The target is a STAS/SEC14 domain-containing protein from Flavobacteriaceae.

Target sequence: MLTPSIHTTYLKEVLLDFGKIHIYNNFMLAEINEEIVLDMEKCAQIVNISEIYFRHKNFAYITLRRNSYSVDPIIYLEVSHIKNLKAFAIVSSKETDYYNIKIEKHFLQKPLEIFQTVPEAIAWVETIL

Starting binder: SKKDKKKERKYLKKLLKKVKKAKLQWLASVQGKTEEEIEEEGVDVLAIDVDKVKPSSKYSKKEMKHKKNKLQGIQRIHRLAEKALAQ

Predicted complex (target, then binder):
């Protein structure tokens, strides 16, 4: 475990049919299951979770892409409207995810970056929050 | 209102430019080519038939499934934006 930031506090795990969300005080860390298509219905469930835990503060979304899954790009148009979502980080060492982020950036109107490790992503989102 | 429709049309036109760029990048990635190479071939990237695209051999079946799903999502955005502009 890297040196924790004063802003990083783990709260709980939320289990979904299609993945799991780790809730921290300033960000969500998502792991989506293999072969899932992340569509508007699934996105709405994640957004509902964020509204419970981040109602009155800014937050970031971090996704750990260990599994092979698809994201419907219309989701990025929708989440661009969430005022307190400030940063979107992708954690992956796969070359294909690097190319995916080029395409995904067209539809997301938030800072979006890719990192090889979760600690790097956390450090980056903390510079934005 | 008249102002609201003008803003929406401007947004939709910008969105269509993003769709075209995304489709270009998608095709370049799938075929292992640069965007410039795709442009030089004269391909109409707005009219991609996902079933006729010959992928680069470096992608697994799972990876191609996800890429096809992504193109299909981009094409839904394209159709919605064109329909909205036609109204």
């Amino acid at each position: 475990m890297l040196t924790p930031s004063i802003h990083t506090t783990y709260l709980k795990e939320v289990l979904l049919d299609f993945g799991k969300i780790h809730i921290y005080n300033n960000f969500m860390l998502a792991e989506i299951n293999e072969e899932i298509v992340l569509d508007m219905e699934k996105c709405a469930q994640i957004v509902n979770i964020s509204e419970i835990y981040f109602r009155h503060k800014n937050f970031a979304y971090i996704t750990l892409r260990r599994n092979s899954y698809s994201v419907d790009p219309i989701i990025y148009l929708e989440v661009s409207h969430i005022k307190n979502l400030k940063a979107f980080a992708i954690v992956s060492s796969k070359e294909t995810d690097y190319y995916n982020i080029k395409i995904e950036k067209h539809f997301l109107q938030k800072p979006l970056e890719i990192f090889q490790t979760v600690p790097e992503a956390i450090a980056w989102v903390e510079t934005i929050l | 209102s008249k102002k609201d429709k003008k803003k929406e049309r401007k947004y939709l036109k910008k969105l269509l430019k993003k769709v075209k760029k995304a489709k270009l990048q998608w095709l370049a990635s799938v075929q292992g080519k640069t965007e410039e190479e795709i442009e030089e071939e004269g391909v109409d990237v707005l009219a991609i038939d996902v079933d006729k695209v010959k992928p680069s051999s470096k992608y697994s079946k799972k990876e191609m499934k996800h890429k096809k799903n992504k193109l299909q999502g981009i094409q839904r955005i394209h159709r919605l934006a064109e329909k909205a502009l036609a109204q």

All structures and binding effects here are computed predictions, which only experiments could confirm.

Trial 1 makes two substitutions in the starting binder, our initial reference: K18R in helix 1 and G73P in helix 3. K18 rests against target H106, while G73 grazes target D72 and P73. The variant scores far below the reference, with no reliable bound pose. Proline disrupts helices and is the likelier culprit, though the pair cannot be separated.

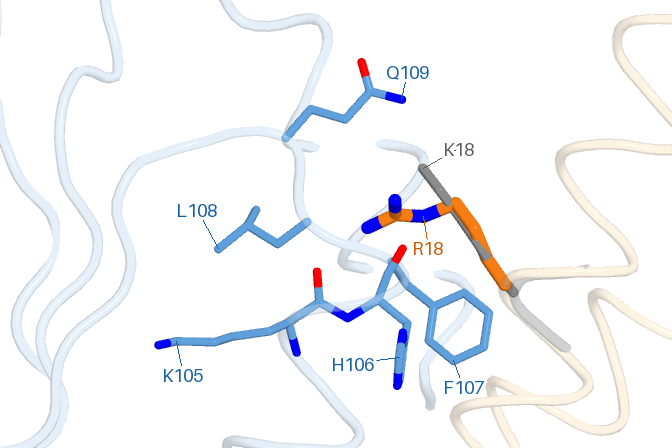
K18R overlaid on the reference pose, with the old side chain gray, the new one orange, and target residues K105 to Q109 blue. Throughout, dashed lines are the polar contacts of just the one model drawn; some don't hold up in repeat predictions, and the text doesn't count them.

Trial 2 combines Q25K in helix 1 with K70V in helix 3. Q25 packs against and hydrogen-bonds to target H106; K70 lies on target I103 and forms a salt bridge with target E104. The pair underperforms in silico. K25 contacts target K102 and H106 without the hydrogen bond, V70 only skims the surface, and binder H66 loses a hydrogen bond to target S68. Polar contacts seem to be surrendered for little packing in return.

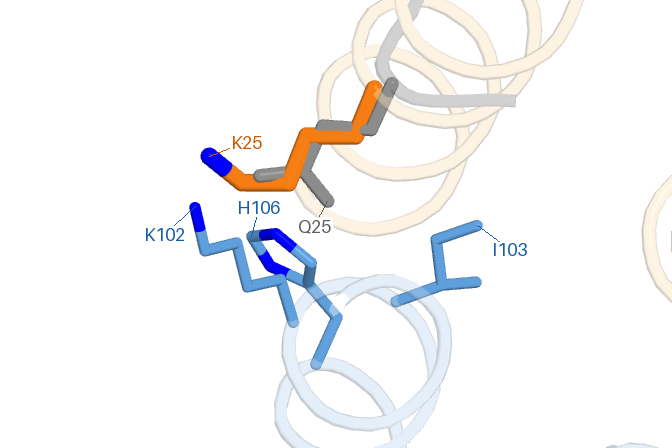
Q25K beside target K102, I103 and H106.

Trial 3 changes the same partner of target H106 on its own, with Q25E. It scores far below the reference, and the binder cannot be placed with confidence. Glutamate keeps glutamine's shape, so the added charge or the missing hydrogen-bond donor is probably responsible.

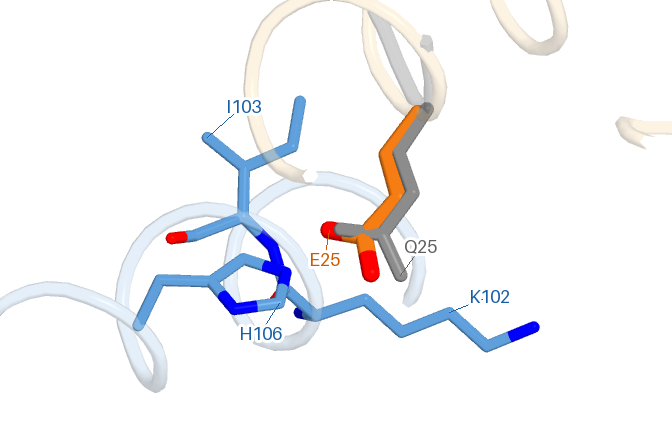
Q25E overlaid on the reference pose, near target K102, I103 and H106.

Trial 4 pairs Q25T, again facing target H106, with K65Y, which replaces a helix 3 lysine salt-bridged to target E35. This design scores below the reference. T25 still hydrogen-bonds to target H106, but Y65 merely brushes target V37. Binder K18, K62 and N69 also lose their respective interactions with target H106, E35 and S70: packing, a salt bridge and a hydrogen bond. Either substitution could be loosening the interface.

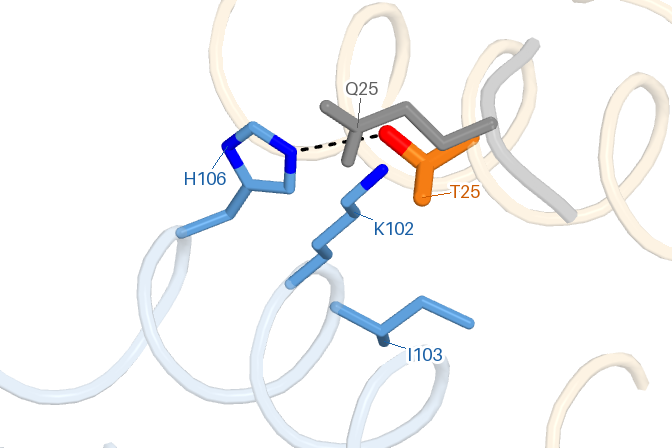
Q25T with target K102, I103 and H106.

In trial 5, H66N replaces a helix 3 histidine that hydrogen-bonds to S68 and S70 in a target loop and packs against its S68 and Y69. The variant underperforms badly in silico, and no convincing complex emerges. Asparagine may be too short to satisfy its polar groups against this loop.

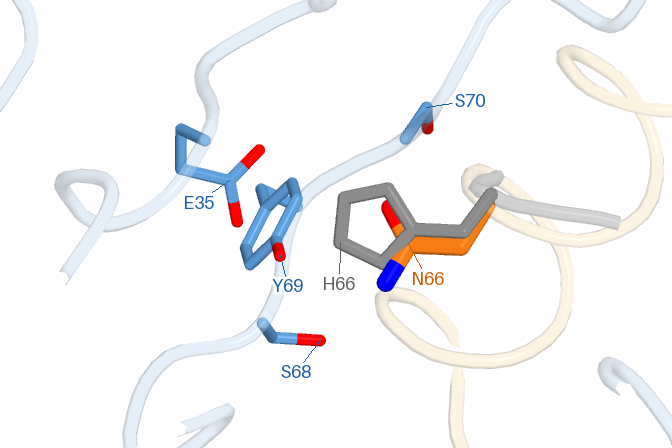
H66N overlaid on the reference pose, near target S68, Y69 and S70.

Trial 6 presents valine to the same target loop, with H66V. It scores about level with the reference, which stays unchanged. V66 makes only glancing contact with target S68, Y69 and S70, and binder K65 loses its salt bridge to target E35. The contacts do not explain this tolerance, but the histidine's hydrogen bonds appear dispensable.

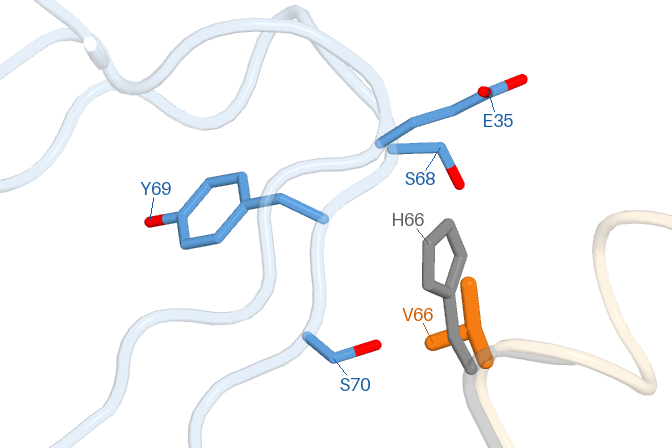
H66V beside target E35, S68, Y69 and S70.

Trial 7 introduces V19Y in helix 1 and K58M in a loop. V19 sits against target F107, while K58 hardly reaches target E95. The result falls far below the reference, without a dependable pose. Since K58 is peripheral, crowding of target F107 by the tyrosine is the more plausible cause.

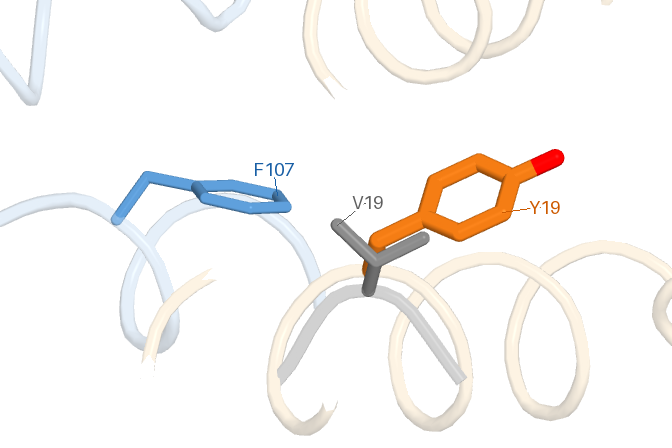
V19Y overlaid on the reference pose, beside target F107.

Trial 8 joins K18I, at a contact with target H106, to I77V in helix 3. Binder I77 nestles among target P73, I74, L77 and F107. In silico the pair underperforms by a wide margin, and its placement is uncertain. Valine could underfill this hydrophobic patch, although the branched residue at position 18 may also matter.

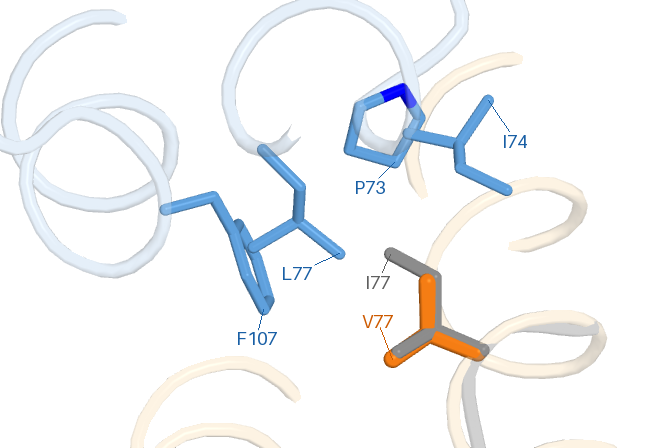
I77V overlaid on the reference pose, among target P73, I74, L77 and F107.

Trial 9 makes H66Q and L80F, both in helix 3. H66 engages target S68 to S70, and L80 lightly touches target I74. The design scores far below the reference and has no trustworthy pose. An amide may suit the loop poorly, as H66N suggests, but the phenylalanine's share is unresolved here.

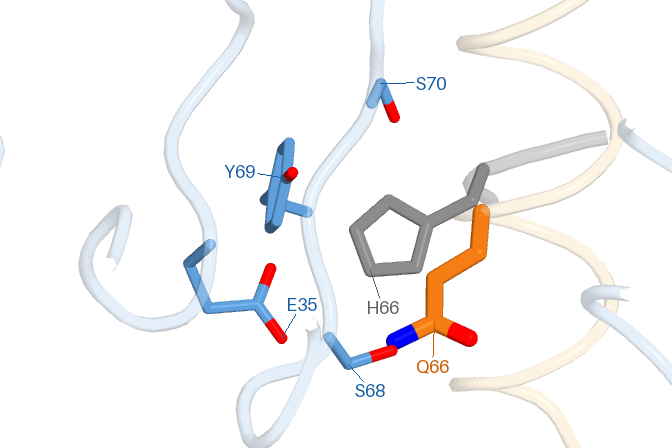
H66Q overlaid on the reference pose, near target S68, Y69 and S70.

Trial 10 tests H66E alone, replacing the histidine bonded to target S68 and S70. It underperforms severely in silico, leaving no well-defined complex. Repulsion from nearby target E35 is possible. More generally, a mismatched polar group may cost more here than a small nonpolar one, because it sheds water without gaining good partners.

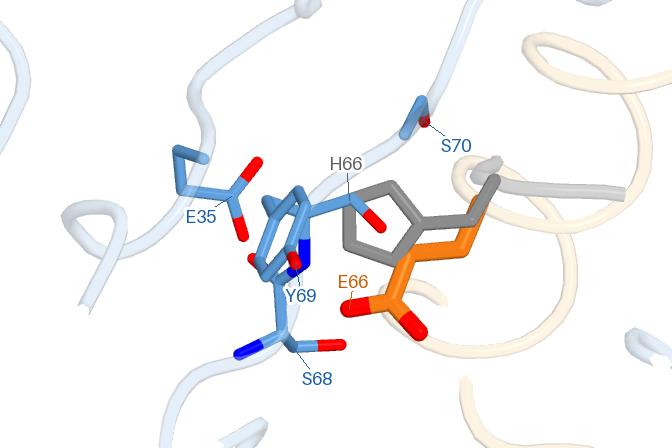
H66E overlaid on the reference pose, near target E35, S68, Y69 and S70.

Trial 11 applies K65N to a lysine that pairs with target E35. The variant lands far below the reference, with no reliable docking arrangement. Losing positive charge beside an acidic loop may hurt. The salt bridge alone is an incomplete explanation, since H66V loses it at no evident cost.

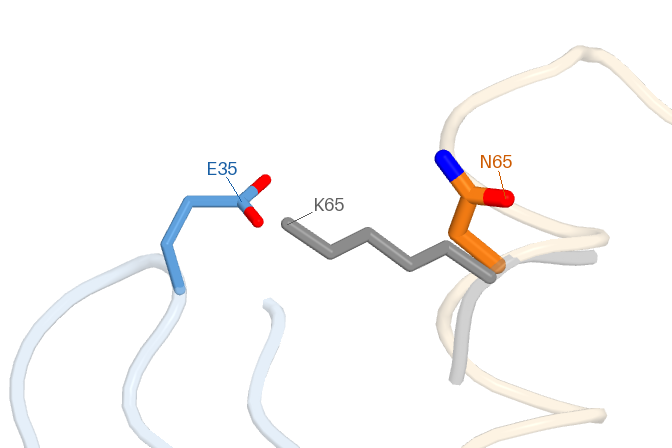
K65N overlaid on the reference pose, beside target E35.

Trial 12 makes V19T and A22I, changing two helix 1 residues that both lie against target F107. Together they score far below the reference, and no pose is convincing. Threonine brings a hydroxyl to a nonpolar contact and isoleucine adds bulk where alanine fits, so either could spoil the seat for the aromatic ring.

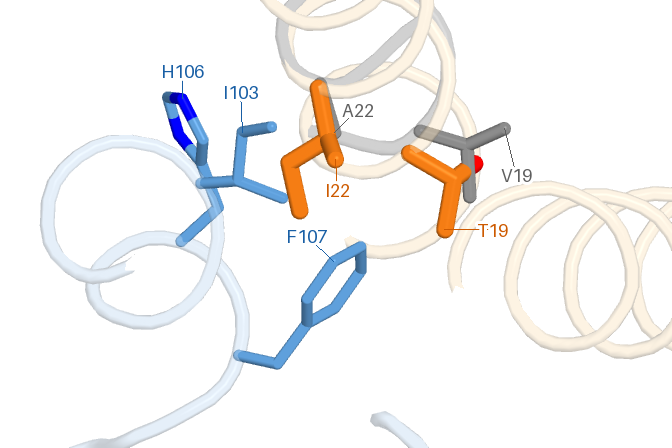
V19T and A22I overlaid on the reference pose, near target I103, H106 and F107.

Trial 13 couples K21H in helix 1 with K62Y in helix 3. K21 leans on target H106, and K62 forms salt bridges with target E34 and E35. This variant underperforms heavily in silico and cannot be positioned reliably. Reduced positive charge or poorly accommodated rings might be responsible, at either site.

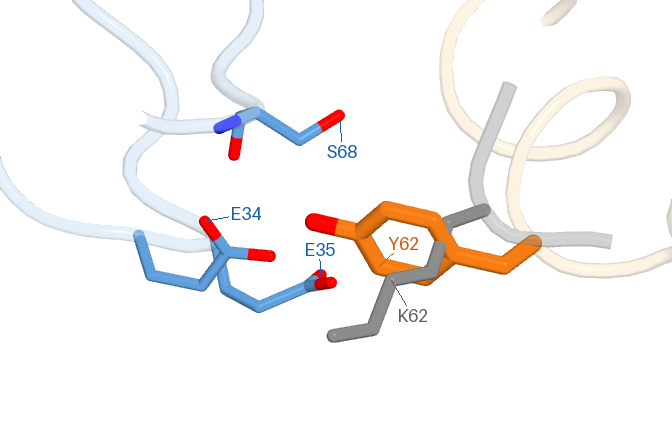
K62Y overlaid on the reference pose, near target E34, E35 and S68.

In trial 14, L80M replaces the helix 3 leucine that grazes target I74. It outperforms the starting design in silico and becomes the reference. M80 lightly touches both I74 and L77 of the target. Flexible, unbranched methionine may adapt better to the edge of this hydrophobic patch, though such faint contacts explain little.

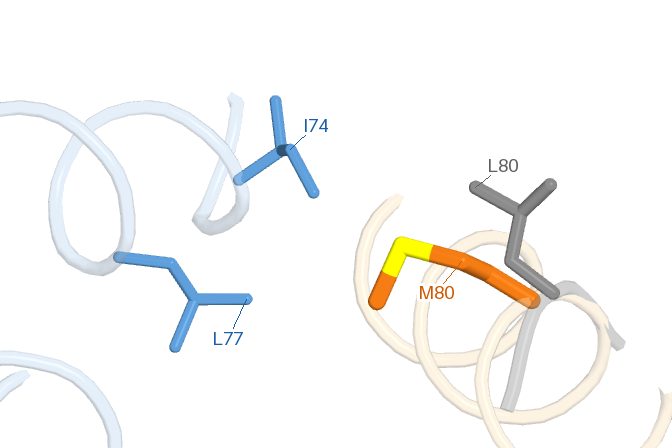
L80M beside target I74 and L77.

Trial 15 adds N69H and K70L to helix 3. In the reference, N69 hydrogen-bonds to target S70, while K70 bonds to the backbone of target V71, packs against target I103 and pairs with target E104. The variant scores far above the reference and takes its place, carrying L80M along. H69 keeps the hydrogen bond and also packs against target S70, and L70 settles among target P73, N100, I103 and E104. Elsewhere, binder Q25 and E63 gain packing on target I103 and T96 respectively, and binder K67 gains a hydrogen bond to target N100. Leucine plausibly fills a partly nonpolar site that valine scarcely reaches, without the cost of burying lysine's charge. Neither substitution is tested alone, however, so the credit belongs to the pair.

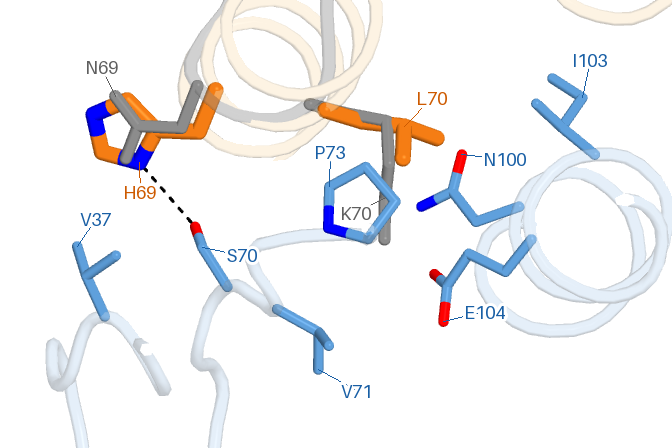
N69H and K70L with target S70, V71, P73, N100, I103 and E104.

Trial 16 makes A22D, next to target F107, and L70Y, at the leucine lodged between target P73 and I103. The design scores far below the reference, with no credible pose. A carboxylate against an aromatic ring and an oversized side chain in the leucine's site are both plausible causes.

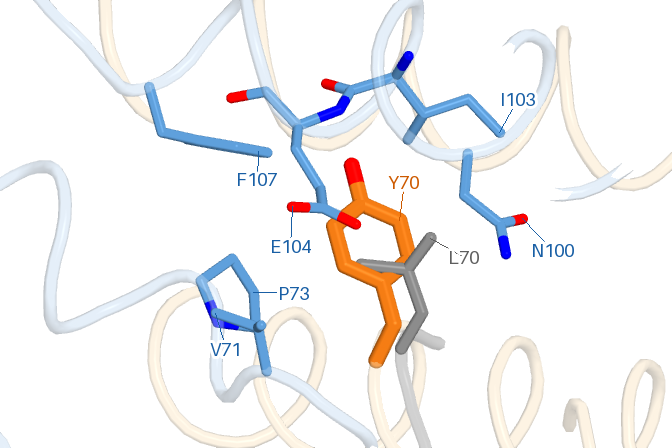
L70Y overlaid on the reference pose, among target P73, N100, I103, E104 and F107.

Trial 17 tries M80F, where the methionine now packs against target I74. The variant scores about the same as the reference, and M80 stays. F80 makes no lasting target contact, suggesting that this edge position matters little in the present design. That points toward H66Q as the problem in trial 9, although the background differs.

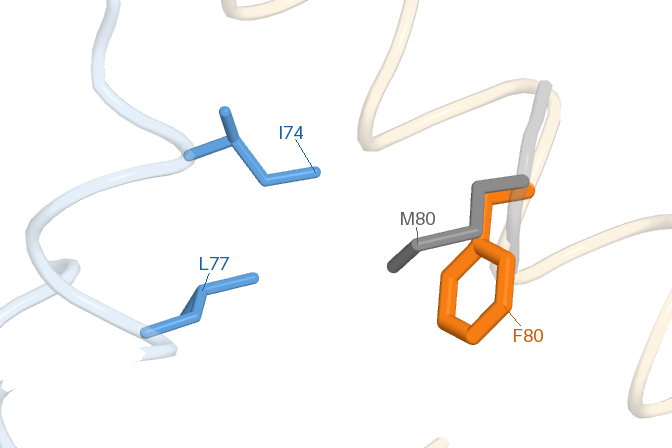
M80F near target I74 and L77.

Trial 18 combines E35W in helix 2 with K67L in helix 3. Binder E35 just brushes target K102, and K67 hydrogen-bonds to target N100. The combination underperforms in silico. W35 finds no steady partner, L67 only grazes target N100 and I103, and binder L70 loses its packing on target N100. Binder A22, K58 and Y59 gain contacts with target H106, Y99 and T96 respectively. These apparently do not offset the losses around target N100, though the tryptophan could carry its own cost.

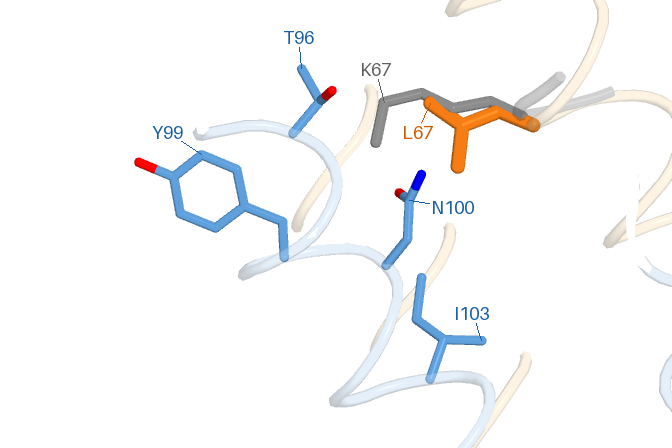
K67L with target T96, Y99, N100 and I103.

Trial 19 makes K62M, at the helix 3 lysine that bridges to target E34 and E35 and rests on target S68. It scores on a par with the reference and is not kept. M62 packs against target E35, which may make up for salt bridges that are often weak when exposed to water. Losing this charge is therefore unlikely to explain trial 13 by itself.

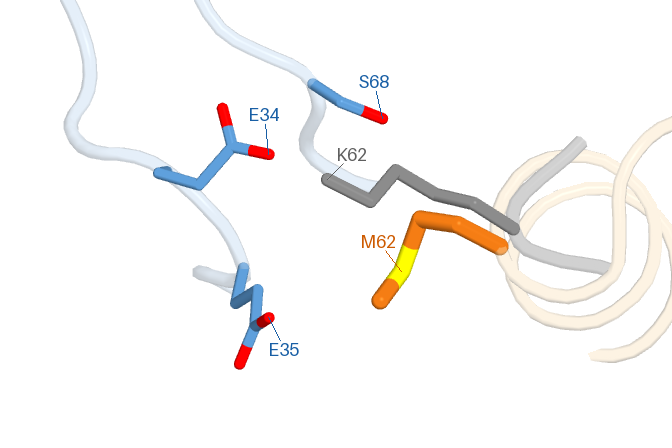
K62M beside target E34, E35 and S68.

The best design comes from trial 15 and carries N69H, K70L and L80M. It scores far above the starting binder, and its interface is predicted with confidence.

Final binder: SKKDKKKERKYLKKLLKKVKKAKLQWLASVQGKTEEEIEEEGVDVLAIDVDKVKPSSKYSKKEMKHKKHLLQGIQRIHRMAEKALAQ

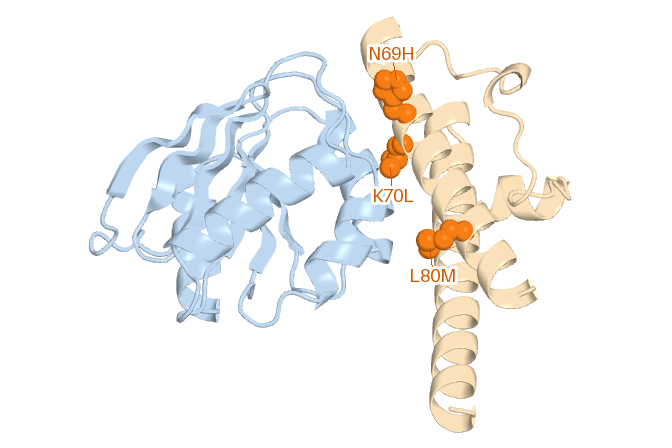
The final complex, with the target pale blue, the binder pale orange, and the N69H, K70L and L80M side chains as orange spheres.

The predictions favor a closely fitted nonpolar center against target P73, I74, L77, I103 and F107. Binder L15, V19, A22, I74 and I77 surround target F107, while binder W26 and L70 cover target I103. Leucine at binder position 70, together with histidine at 69 against target S70, gives the largest gain. Methionine at 80 improves on leucine at the edge, though phenylalanine later does about as well. Variants that add bulk or polarity at 19 and 22, shorten I77, put valine or tyrosine at 70, or place proline at 73 all fare poorly, although each carries two substitutions.

Around that center, the predictions favor keeping a neutral hydrogen-bonding glutamine at binder position 25 for target H106, lysine at 65 near target E35, and probably lysine at 67 for target N100. Binder K18 and K21 flank target H106, and binder R76 pairs with target D72, but their individual worth is untested. Binder position 62 accepts lysine or methionine, and 66 accepts histidine or valine. The clearest things to avoid, for predicted binding, are glutamate at 25 or 66 and asparagine at 65 or 66.